Substitutions in a minibinder against a Capnocytophaga DUF4303 domain-containing protein

The binder covers a strongly acidic surface of a DUF4303 domain-containing protein from Capnocytophaga, where helices and loops rich in aspartate and glutamate surround several hydrophobic side chains. The binder has 86 residues in three helices, the first of which makes most of the contacts. All structures and effects described here come from computation, and none has been confirmed by experiment.

Target sequence: MEKELKNFTEKSYEKLKNAIQEIANEEDKKEVYTLSFCYTWDDDDLRFPKITLGYNTLSNVKEESYNATSKEDAKWNFDYWLQTEVETVGGKKDKLLKQWFAKTPYFYSDEENDRAIEEDEELYDKLLKKGDKFGKDFIKEVIALAKRLLDDGEVEKVFGRNIPIIIHQRDFEDTPISWTKKANPAKLIKEFLEYWDGEEED

Starting binder sequence: MSDSLYLYFRRRRIFKLLKKADDDENVSFDSMLKLLEKILELFSAFKKEYFPSGSSLSSSKRRLYRDFQKLWKLFVVVFRKKMIKK

Predicted complex (target, then binder):
Amino acid sequence: MEKELKNFTEKSYEKLKNAIQEIANEEDKKEVYTLSFCYTWDDDDLRFPKITLGYNTLSNVKEESYNATSKEDAKWNFDYWLQTEVETVGGKKDKLLKQWFAKTPYFYSDEENDRAIEEDEELYDKLLKKGDKFGKDFIKEVIALAKRLLDDGEVEKVFGRNIPIIIHQRDFEDTPISWTKKANPAKLIKEFLEYWDGEEED
Amino acid sequence: MSDSLYLYFRRRRIFKLLKKADDDENVSFDSMLKLLEKILELFSAFKKEYFPSGSSLSSSKRRLYRDFQKLWKLFVVVFRKKMIKK
Repeated sequence: MEKELKNFTEKSYEKLKNAIQEIANEEDKKEVYTLSFCYTWDDDDLRFPKITLGYNTLSNVKEESYNATSKEDAKWNFDYWLQTEVETVGGKKDKLLKQWFAKTPYFYSDEENDRAIEEDEELYDKLLKKGDKFGKDFIKEVIALAKRLLDDGEVEKVFGRNIPIIIHQRDFEDTPISWTKKANPAKLIKEFLEYWDGEEED
Repeated sequence: MSDSLYLYFRRRRIFKLLKKADDDENVSFDSMLKLLEKILELFSAFKKEYFPSGSSLSSSKRRLYRDFQKLWKLFVVVFRKKMIKK
């Protein structure tokens, strides 16, 4: 384990733990039935993967049931969830992420990135492959952070019960159900899986 | 990297190139034609990937289709601005 990776993951854990408590300070604990780790990239730049911590509430499900195809659709389709960004981990402004990326075999510089966009299409394709590999390592660590928050009892401590941490994207068709499966005990995500298995499995 | 994600980032690159061309006082006709060629290659790759048998679009694929429409509209606007209105 590189020092830079550990620095990033330990800081990120503390930020997420504190942010989960802030959700419970602002919302009725019984209302919050799920947490959200929404995965994206700052500036659509694969060097800057991030997650944003969000959540959804039973009141929002009820409100959005009018617009959705069913209550289950309102509950588990990310299009209807609250657009909250309680905390951000990773991204362009995360110095620890940058220090970690710089130590990976997938590192590429601002100069390479700018040249790839502006002049060199073949280089751009190579950098997409490198950025994709870094993104896979990033999401592996995000899964581990979510699992650790649940395993350490930090979610249960705050809400009086465990609630799922759904790991997803909003804007891409390939939201892997597997990220959420790896992070959560199966019993915690049974309802989520029933909704998405009906949408994804066939 | 999934095929849809690859197409997304390729579209993003072309969009940035168009924005740069829009800001360039001296963009050439040849440069605009090269951008058109890249857009057409992108549409061809999209068609092959998402309509192999002529099936209808899923809801998630409709978002990528709308992003391509936005790219095309931007190209038309920039091309008219730089090549016709001068």

Each round modifies the parent, meaning the best design so far. Substitutions always refer to the binder, and residues of the target are labelled as such.

Round 1 tests E41K in the second helix, where the glutamate lies close to the like charge of target E121. After this substitution, the binder is predicted to bind as before, and the parent is kept. The lysine finds no stable partner, which suggests that the nearby like charge costs little.

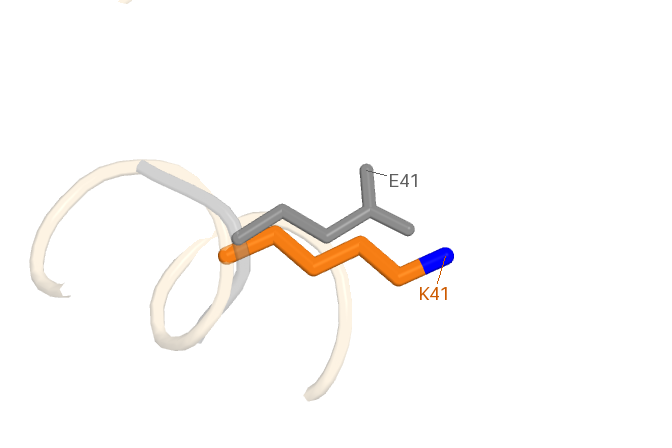
The E41K site, with no target residue near enough to draw; close-ups show old side chains in gray, new ones in orange and target residues in blue. Dashes in these pictures mark polar contacts in a single prediction; some don't hold up in repeat predictions, and the text doesn't count them.

Round 2 tests Y8F in the first helix. Y8 hydrogen-bonds to target D44 and rests against it and target F172. Modelling suggests unchanged binding, so the parent stays. Phenylalanine loses the hydrogen bond but keeps both packing contacts, implying that the hydroxyl is dispensable.

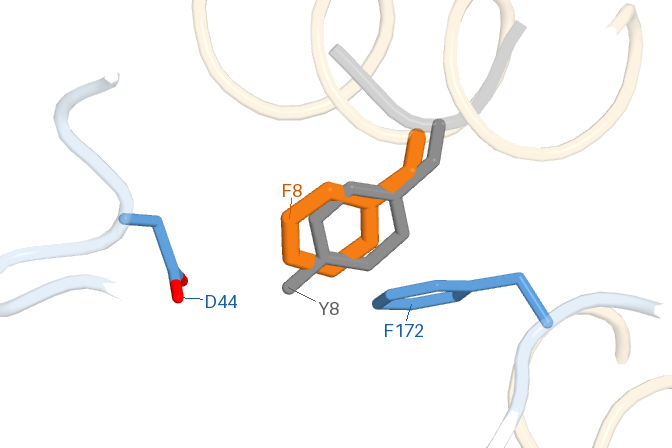
Y8F with target D44 and F172.

Round 3 makes the same exchange nearby, Y6F. This tyrosine hydrogen-bonds to target D125 and lies against target D125 and L128. With Y6F in the binder, predicted affinity holds, and the parent is retained. The ring still meets both residues, and binder R13 gains a salt bridge to target E121. This hydroxyl also appears to be optional.

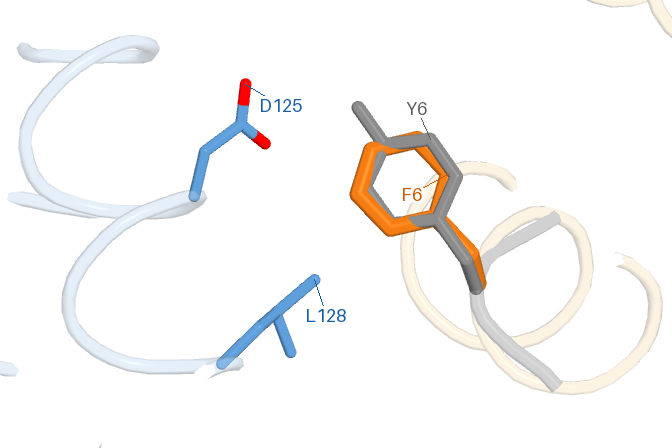
Y6F with target D125 and L128.

Round 4 combines F9L/K16Q/K20S, all in the first helix. F9 sits among target W41, D44, L46 and L128, with a backbone hydrogen bond to target Y124. K16 touches target I117, and K20 forms a salt bridge with target E118. Affinity is expected to decrease with this set, which is dropped. Leucine no longer reaches target W41, glutamine still touches target I117, and serine loses the salt bridge. Either the smaller hydrophobic group or the removal of two positive charges facing an acidic surface could be responsible.

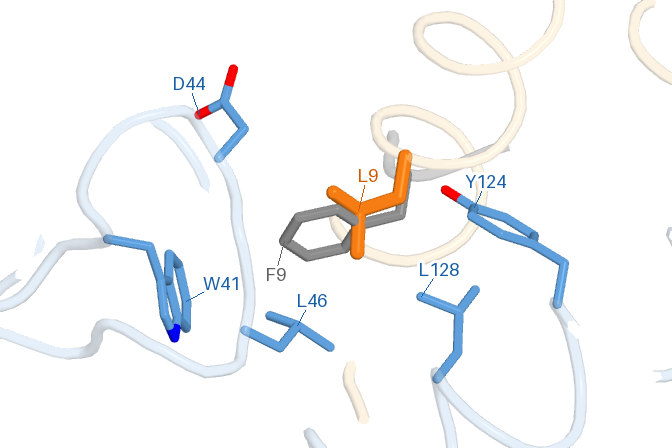
F9L with target W41, D44, L46, Y124 and L128.

Round 5 tests Y8N/R10K/K38N. Y8 contacts target D44 and F172, while R10 lies against target E121 and Y124 and forms salt bridges with target E121 and D125. K38, in the second helix, also pairs with target E121. The resulting binder is predicted to bind more loosely and is set aside. K10 preserves both salt bridges, whereas neither asparagine makes a lasting contact. The missing ring and the missing K38 charge are the more plausible causes, though neither is isolated.

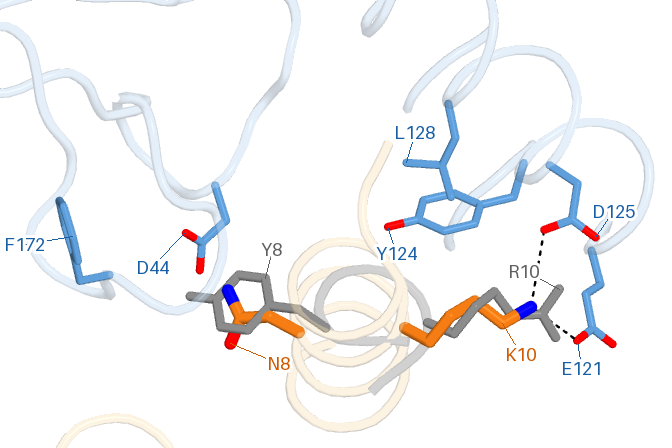
R10K and Y8N with target D44, E121, Y124, D125, L128 and F172.

Round 6 tests F9L/Y50H/K61R. F9 occupies the hydrophobic patch around target W41, while Y50 in the second helix and K61 in the third have no steady partners. Computed binding is unchanged, and the parent remains. L9 again loses target W41, H50 stays uninvolved, and R61 only grazes target E173. Leucine thus seems tolerable at position 9, shifting suspicion in round 4 toward the lysine substitutions.

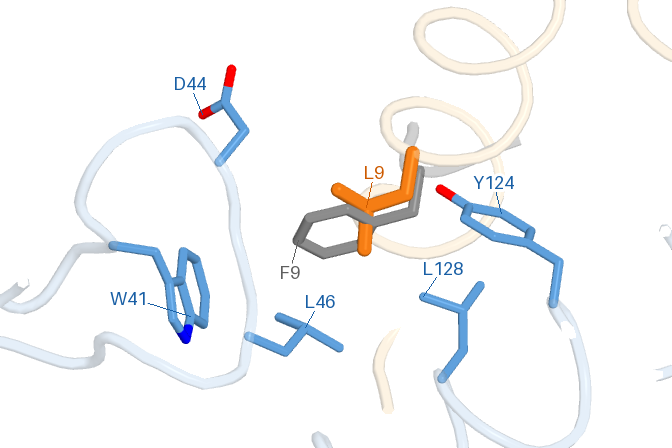
F9L with target W41, D44, L46, Y124 and L128.

Round 7 tests R13L in the first helix. The arginine hydrogen-bonds to the backbone of target A116 and I117 and lies along target I117, E121 and Y124. With leucine here, predicted affinity falls, so R13 is kept. Leucine still touches target I117 and Y124 but cannot make the hydrogen bonds, and binder L17 loses contact with target E118. Arginine probably suits this site because it offers backbone carbonyls a positively charged donor near the end of a target helix.

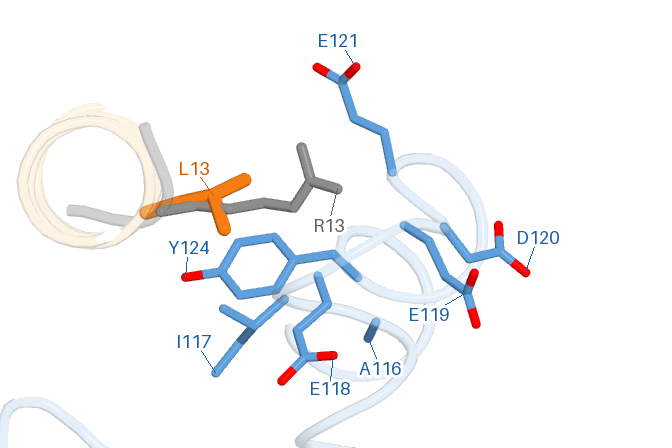
R13L with target A116 through E121 and Y124.

Round 8 tests the neighbouring R12V. R12 rests against target D44 and forms a salt bridge with it. Affinity is expected to increase, and this variant becomes the parent. Valine keeps the packing without the salt bridge, binder K16 gains a hydrogen bond to the backbone of target D43, and binder R10 loses its bridge to target D125. A shorter side chain may let the helix settle closer to this target loop, although the contacts do not fully explain the gain.

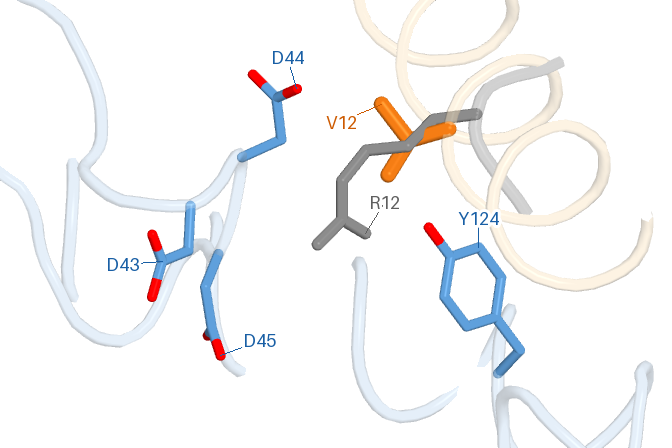
R12V with target D43, D44, D45 and Y124.

Round 9 tests L5I/R13E/K20T in the first helix. L5 touches target W41 and F172, R13 binds the backbone of target A116 and I117, and K20 pairs with target E118. After these substitutions, the binder is predicted to bind far more loosely, and they are discarded. Isoleucine keeps both contacts, but the position 13 hydrogen bonds, the K20 salt bridge and the recently gained K16 hydrogen bond disappear. An acid at position 13, among target carboxylates, is a likely contributor alongside the loss of K20.

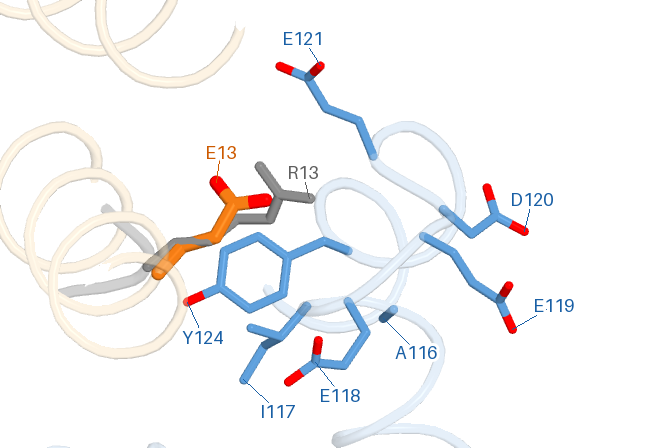
R13E with target A116 through E121 and Y124.

Round 10 tests Y6E/Y8W/R63H. Y6 contacts target D125 and L128, and Y8 contacts target D44 and F172. In this parent R63, in the third helix, forms salt bridges with target D79 and D171 and hydrogen-bonds to the backbone of target R170. Modelling suggests poorer binding, and the parent stands. E6 places a negative charge beside target D125, W8 trades target D44 for D171, and H63 keeps only packing, against target D171 and F172. Less favorable electrostatics may outweigh a new hydrogen bond from binder Y50 to target E173.

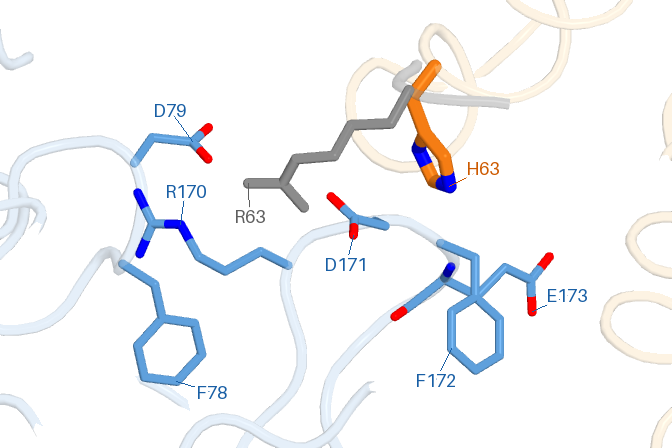
R63H with target F78, D79 and R170 through E173.

Round 11 tests L33K, at a second-helix position with no persistent target contact. With lysine in place, predicted affinity holds, and the parent is unchanged. The lysine also has no partner, so positive charge away from the interface seems to add little.

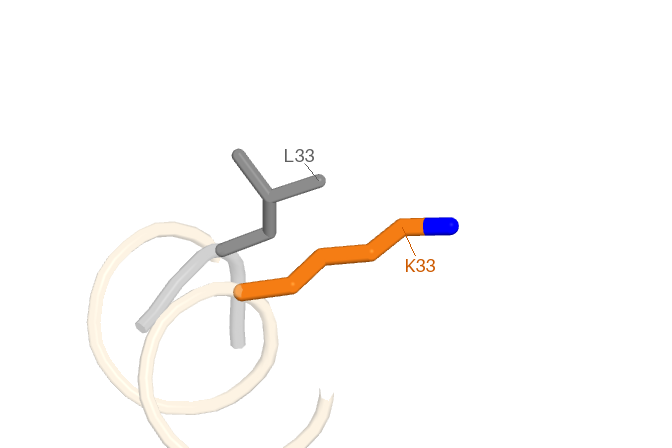
The L33K site, with no target residue near enough to draw.

Round 12 tests F9Y/K20R/R62K. F9 lies against target W41, D44, L46 and L128, K20 pairs with target E118, and R62 in the third helix has no regular partner. Affinity is expected to decrease, and the set is not adopted. Y9 loses target W41, R20 bridges both target D114 and E118, K62 remains free, and binder K38 loses its bridge to target E121. Because F9L loses the same tryptophan contact without evident cost in round 6, a hydroxyl in the hydrophobic patch is the more plausible problem, but it is not tested alone.

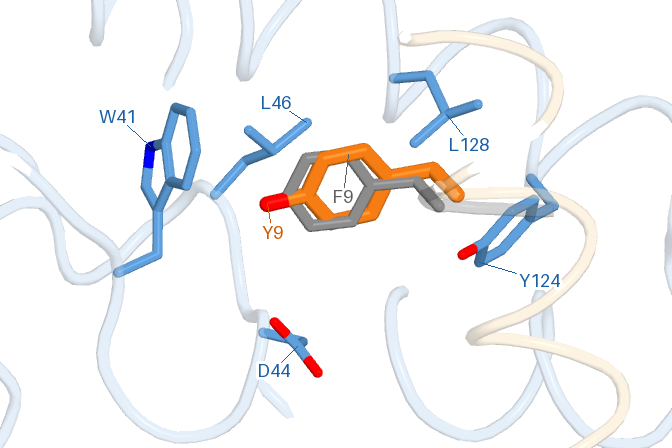
F9Y with target W41, D44, L46, Y124 and L128.

Round 13 tests S2E/K38R/R63K. S2, in the N-terminal loop, only brushes target D174. K38 pairs with target E121, and R63 engages target D79, R170 and D171. The variant is predicted to bind as before and does not replace the parent. E2 makes no stable contact and R38 keeps the salt bridge. K63 retains its bonds to target D79 and R170 while exchanging target D171 for E173. Either basic residue appears adequate at positions 38 and 63.

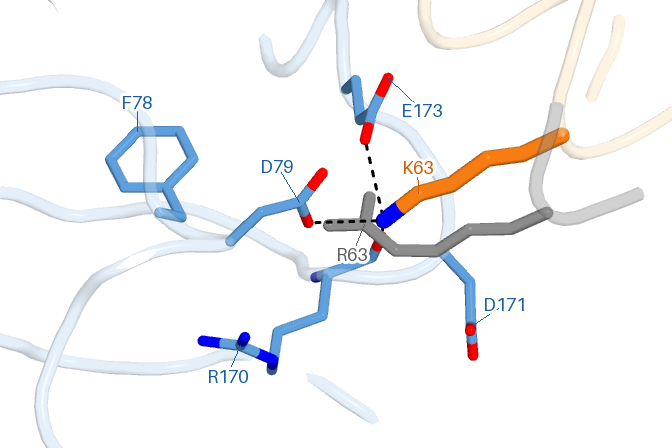
R63K with target F78, D79, R170, D171 and E173.

Round 14 tests S4L/L5F/R10K in the first helix. S4 has no steady contact, L5 touches target W41 and F172, and R10 lies against target E121 and Y124, forming a salt bridge with E121. Computed binding improves, and all three substitutions pass into a new parent. L4 takes over the contact with target F172, F5 reaches target W41, L46 and D132, and K10 bridges both target E121 and D125. Broader hydrophobic coverage and the restored salt bridge may both help, but their shares cannot be separated.

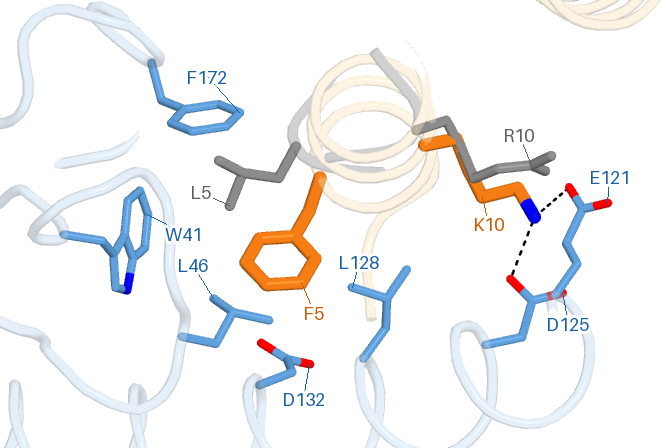
R10K and L5F with target W41, L46, E121, D125, L128, D132 and F172.

Round 15 tests F9R/K20T/L57E. F9 sits in the hydrophobic patch, K20 pairs with target E118, and L57, in the loop before the third helix, makes no lasting contact. With these in the binder, predicted affinity falls sharply, and the parent is kept. R9 still touches target W41, L46 and L128 and gains a salt bridge to target D44. However, T20 and E57 have no partners, and binder Y6 loses its hold on target D125. Placing a charge among hydrophobic residues may cost more than the new bridge returns, compounding the loss of K20.

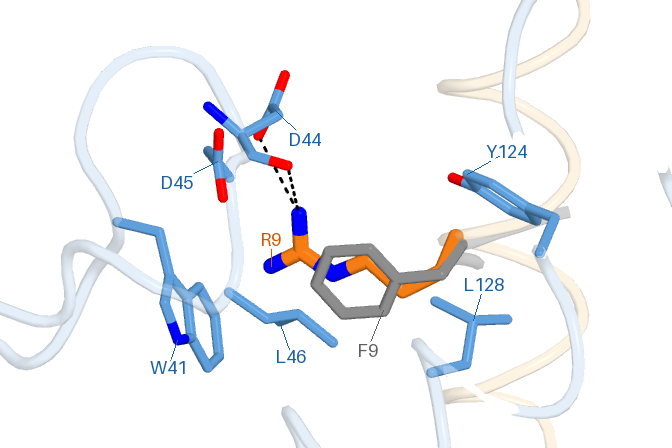
F9R with target W41, D44, D45, L46, Y124 and L128.

Round 16 tests S58Q in the same loop, where the serine makes only glancing contact with target D174. Affinity is expected to stay put, and the parent is retained. Glutamine finds no partner, while binder S60 swaps a hydrogen bond to the backbone of target E173 for contact with target F172. This edge of the interface appears permissive.

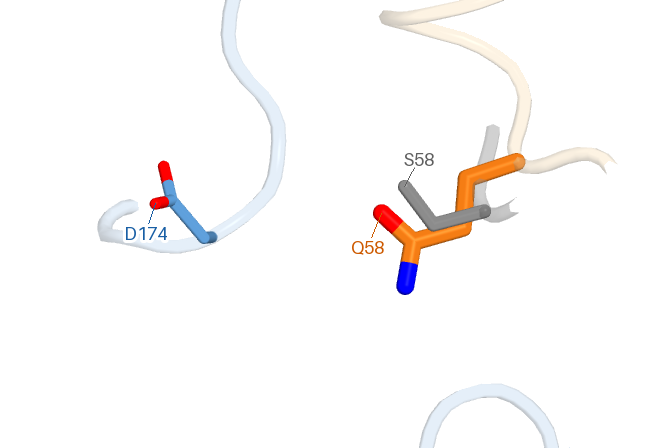
S58Q with target D174.

Round 17 tests K38F, replacing the lysine that pairs with target E121. After this substitution, the binder is predicted to bind as before, and the parent stays. Phenylalanine scarcely reaches target E121, so the salt bridge seems dispensable. This makes Y8N the stronger suspect in round 5, although that round uses a different parent.

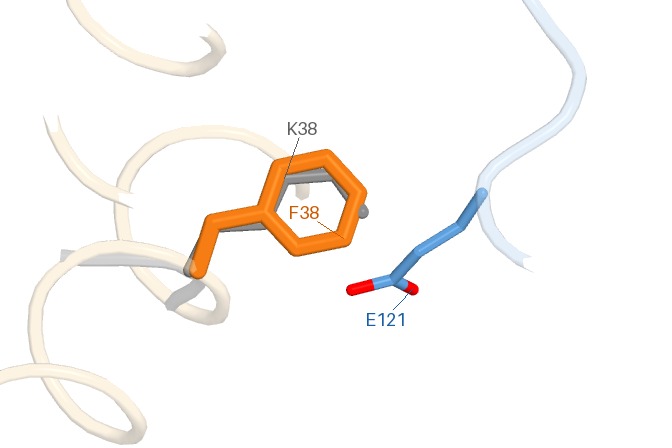
K38F with target E121.

Round 18 tests F5L/Y8E/R13L. F5 contacts target W41, L46 and D132, Y8 contacts target D44, D171 and F172, and R13 hydrogen-bonds to the backbone of target A116 and I117. Modelling suggests much poorer binding, and the set is rejected. L5 returns to target W41 and F172, E8 brings a like charge close to target D44, and L13 lacks the backbone hydrogen bonds. R13L is already unfavorable alone, and the other two substitutions plausibly deepen the loss.

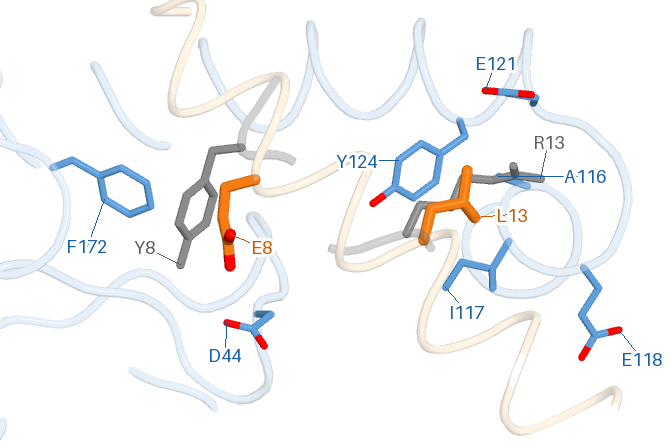
R13L and Y8E with target D44, A116, I117, E118, E121, Y124 and F172.

The best design overall is the round 14 parent, carrying S4L/L5F/R10K/R12V. It is predicted to bind far better than the starting design, and its interface is modelled with confidence.

Final binder sequence: MSDLFYLYFKRVRIFKLLKKADDDENVSFDSMLKLLEKILELFSAFKKEYFPSGSSLSSSKRRLYRDFQKLWKLFVVVFRKKMIKK

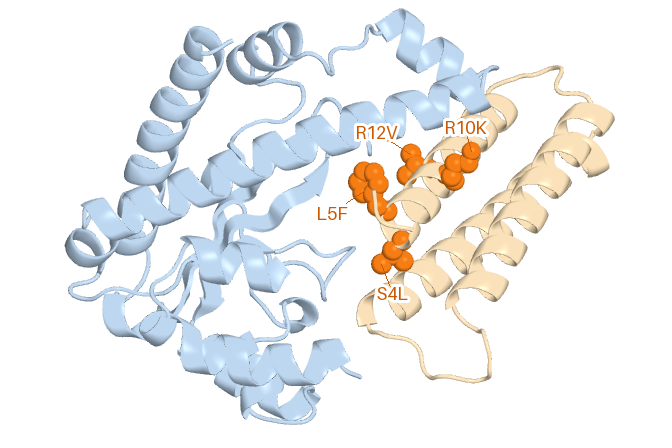
The final complex, with the target in pale blue, the binder in pale orange and side chains that differ from the start as orange spheres.

The predictions favor a first helix that covers the hydrophobic residues of the target and meets the surrounding acids with well-placed positive charges. Binder L4, F5 and F9 together cover target F172, W41, L46 and L128, with leucine apparently tolerated at position 9. Tyrosine or phenylalanine serves at positions 6 and 8. Position 12, facing target D44, does better with valine than with arginine despite losing a salt bridge.

Among the charged residues, R13 has the clearest support, and it donates hydrogen bonds to the backbone of target A116 and I117. K10 pairs with target E121 and D125. K16, K20 and a basic residue at position 63 are worth keeping, although the evidence comes only from combined substitutions. Positions 33, 38, 41 and 58 tolerate their single substitutions without predicted gain.

The predictions argue against replacing R13 with leucine and, less directly, against acids at positions 6, 8 and 13, tyrosine or arginine at position 9, asparagine or tryptophan at position 8, and short neutral residues at position 20.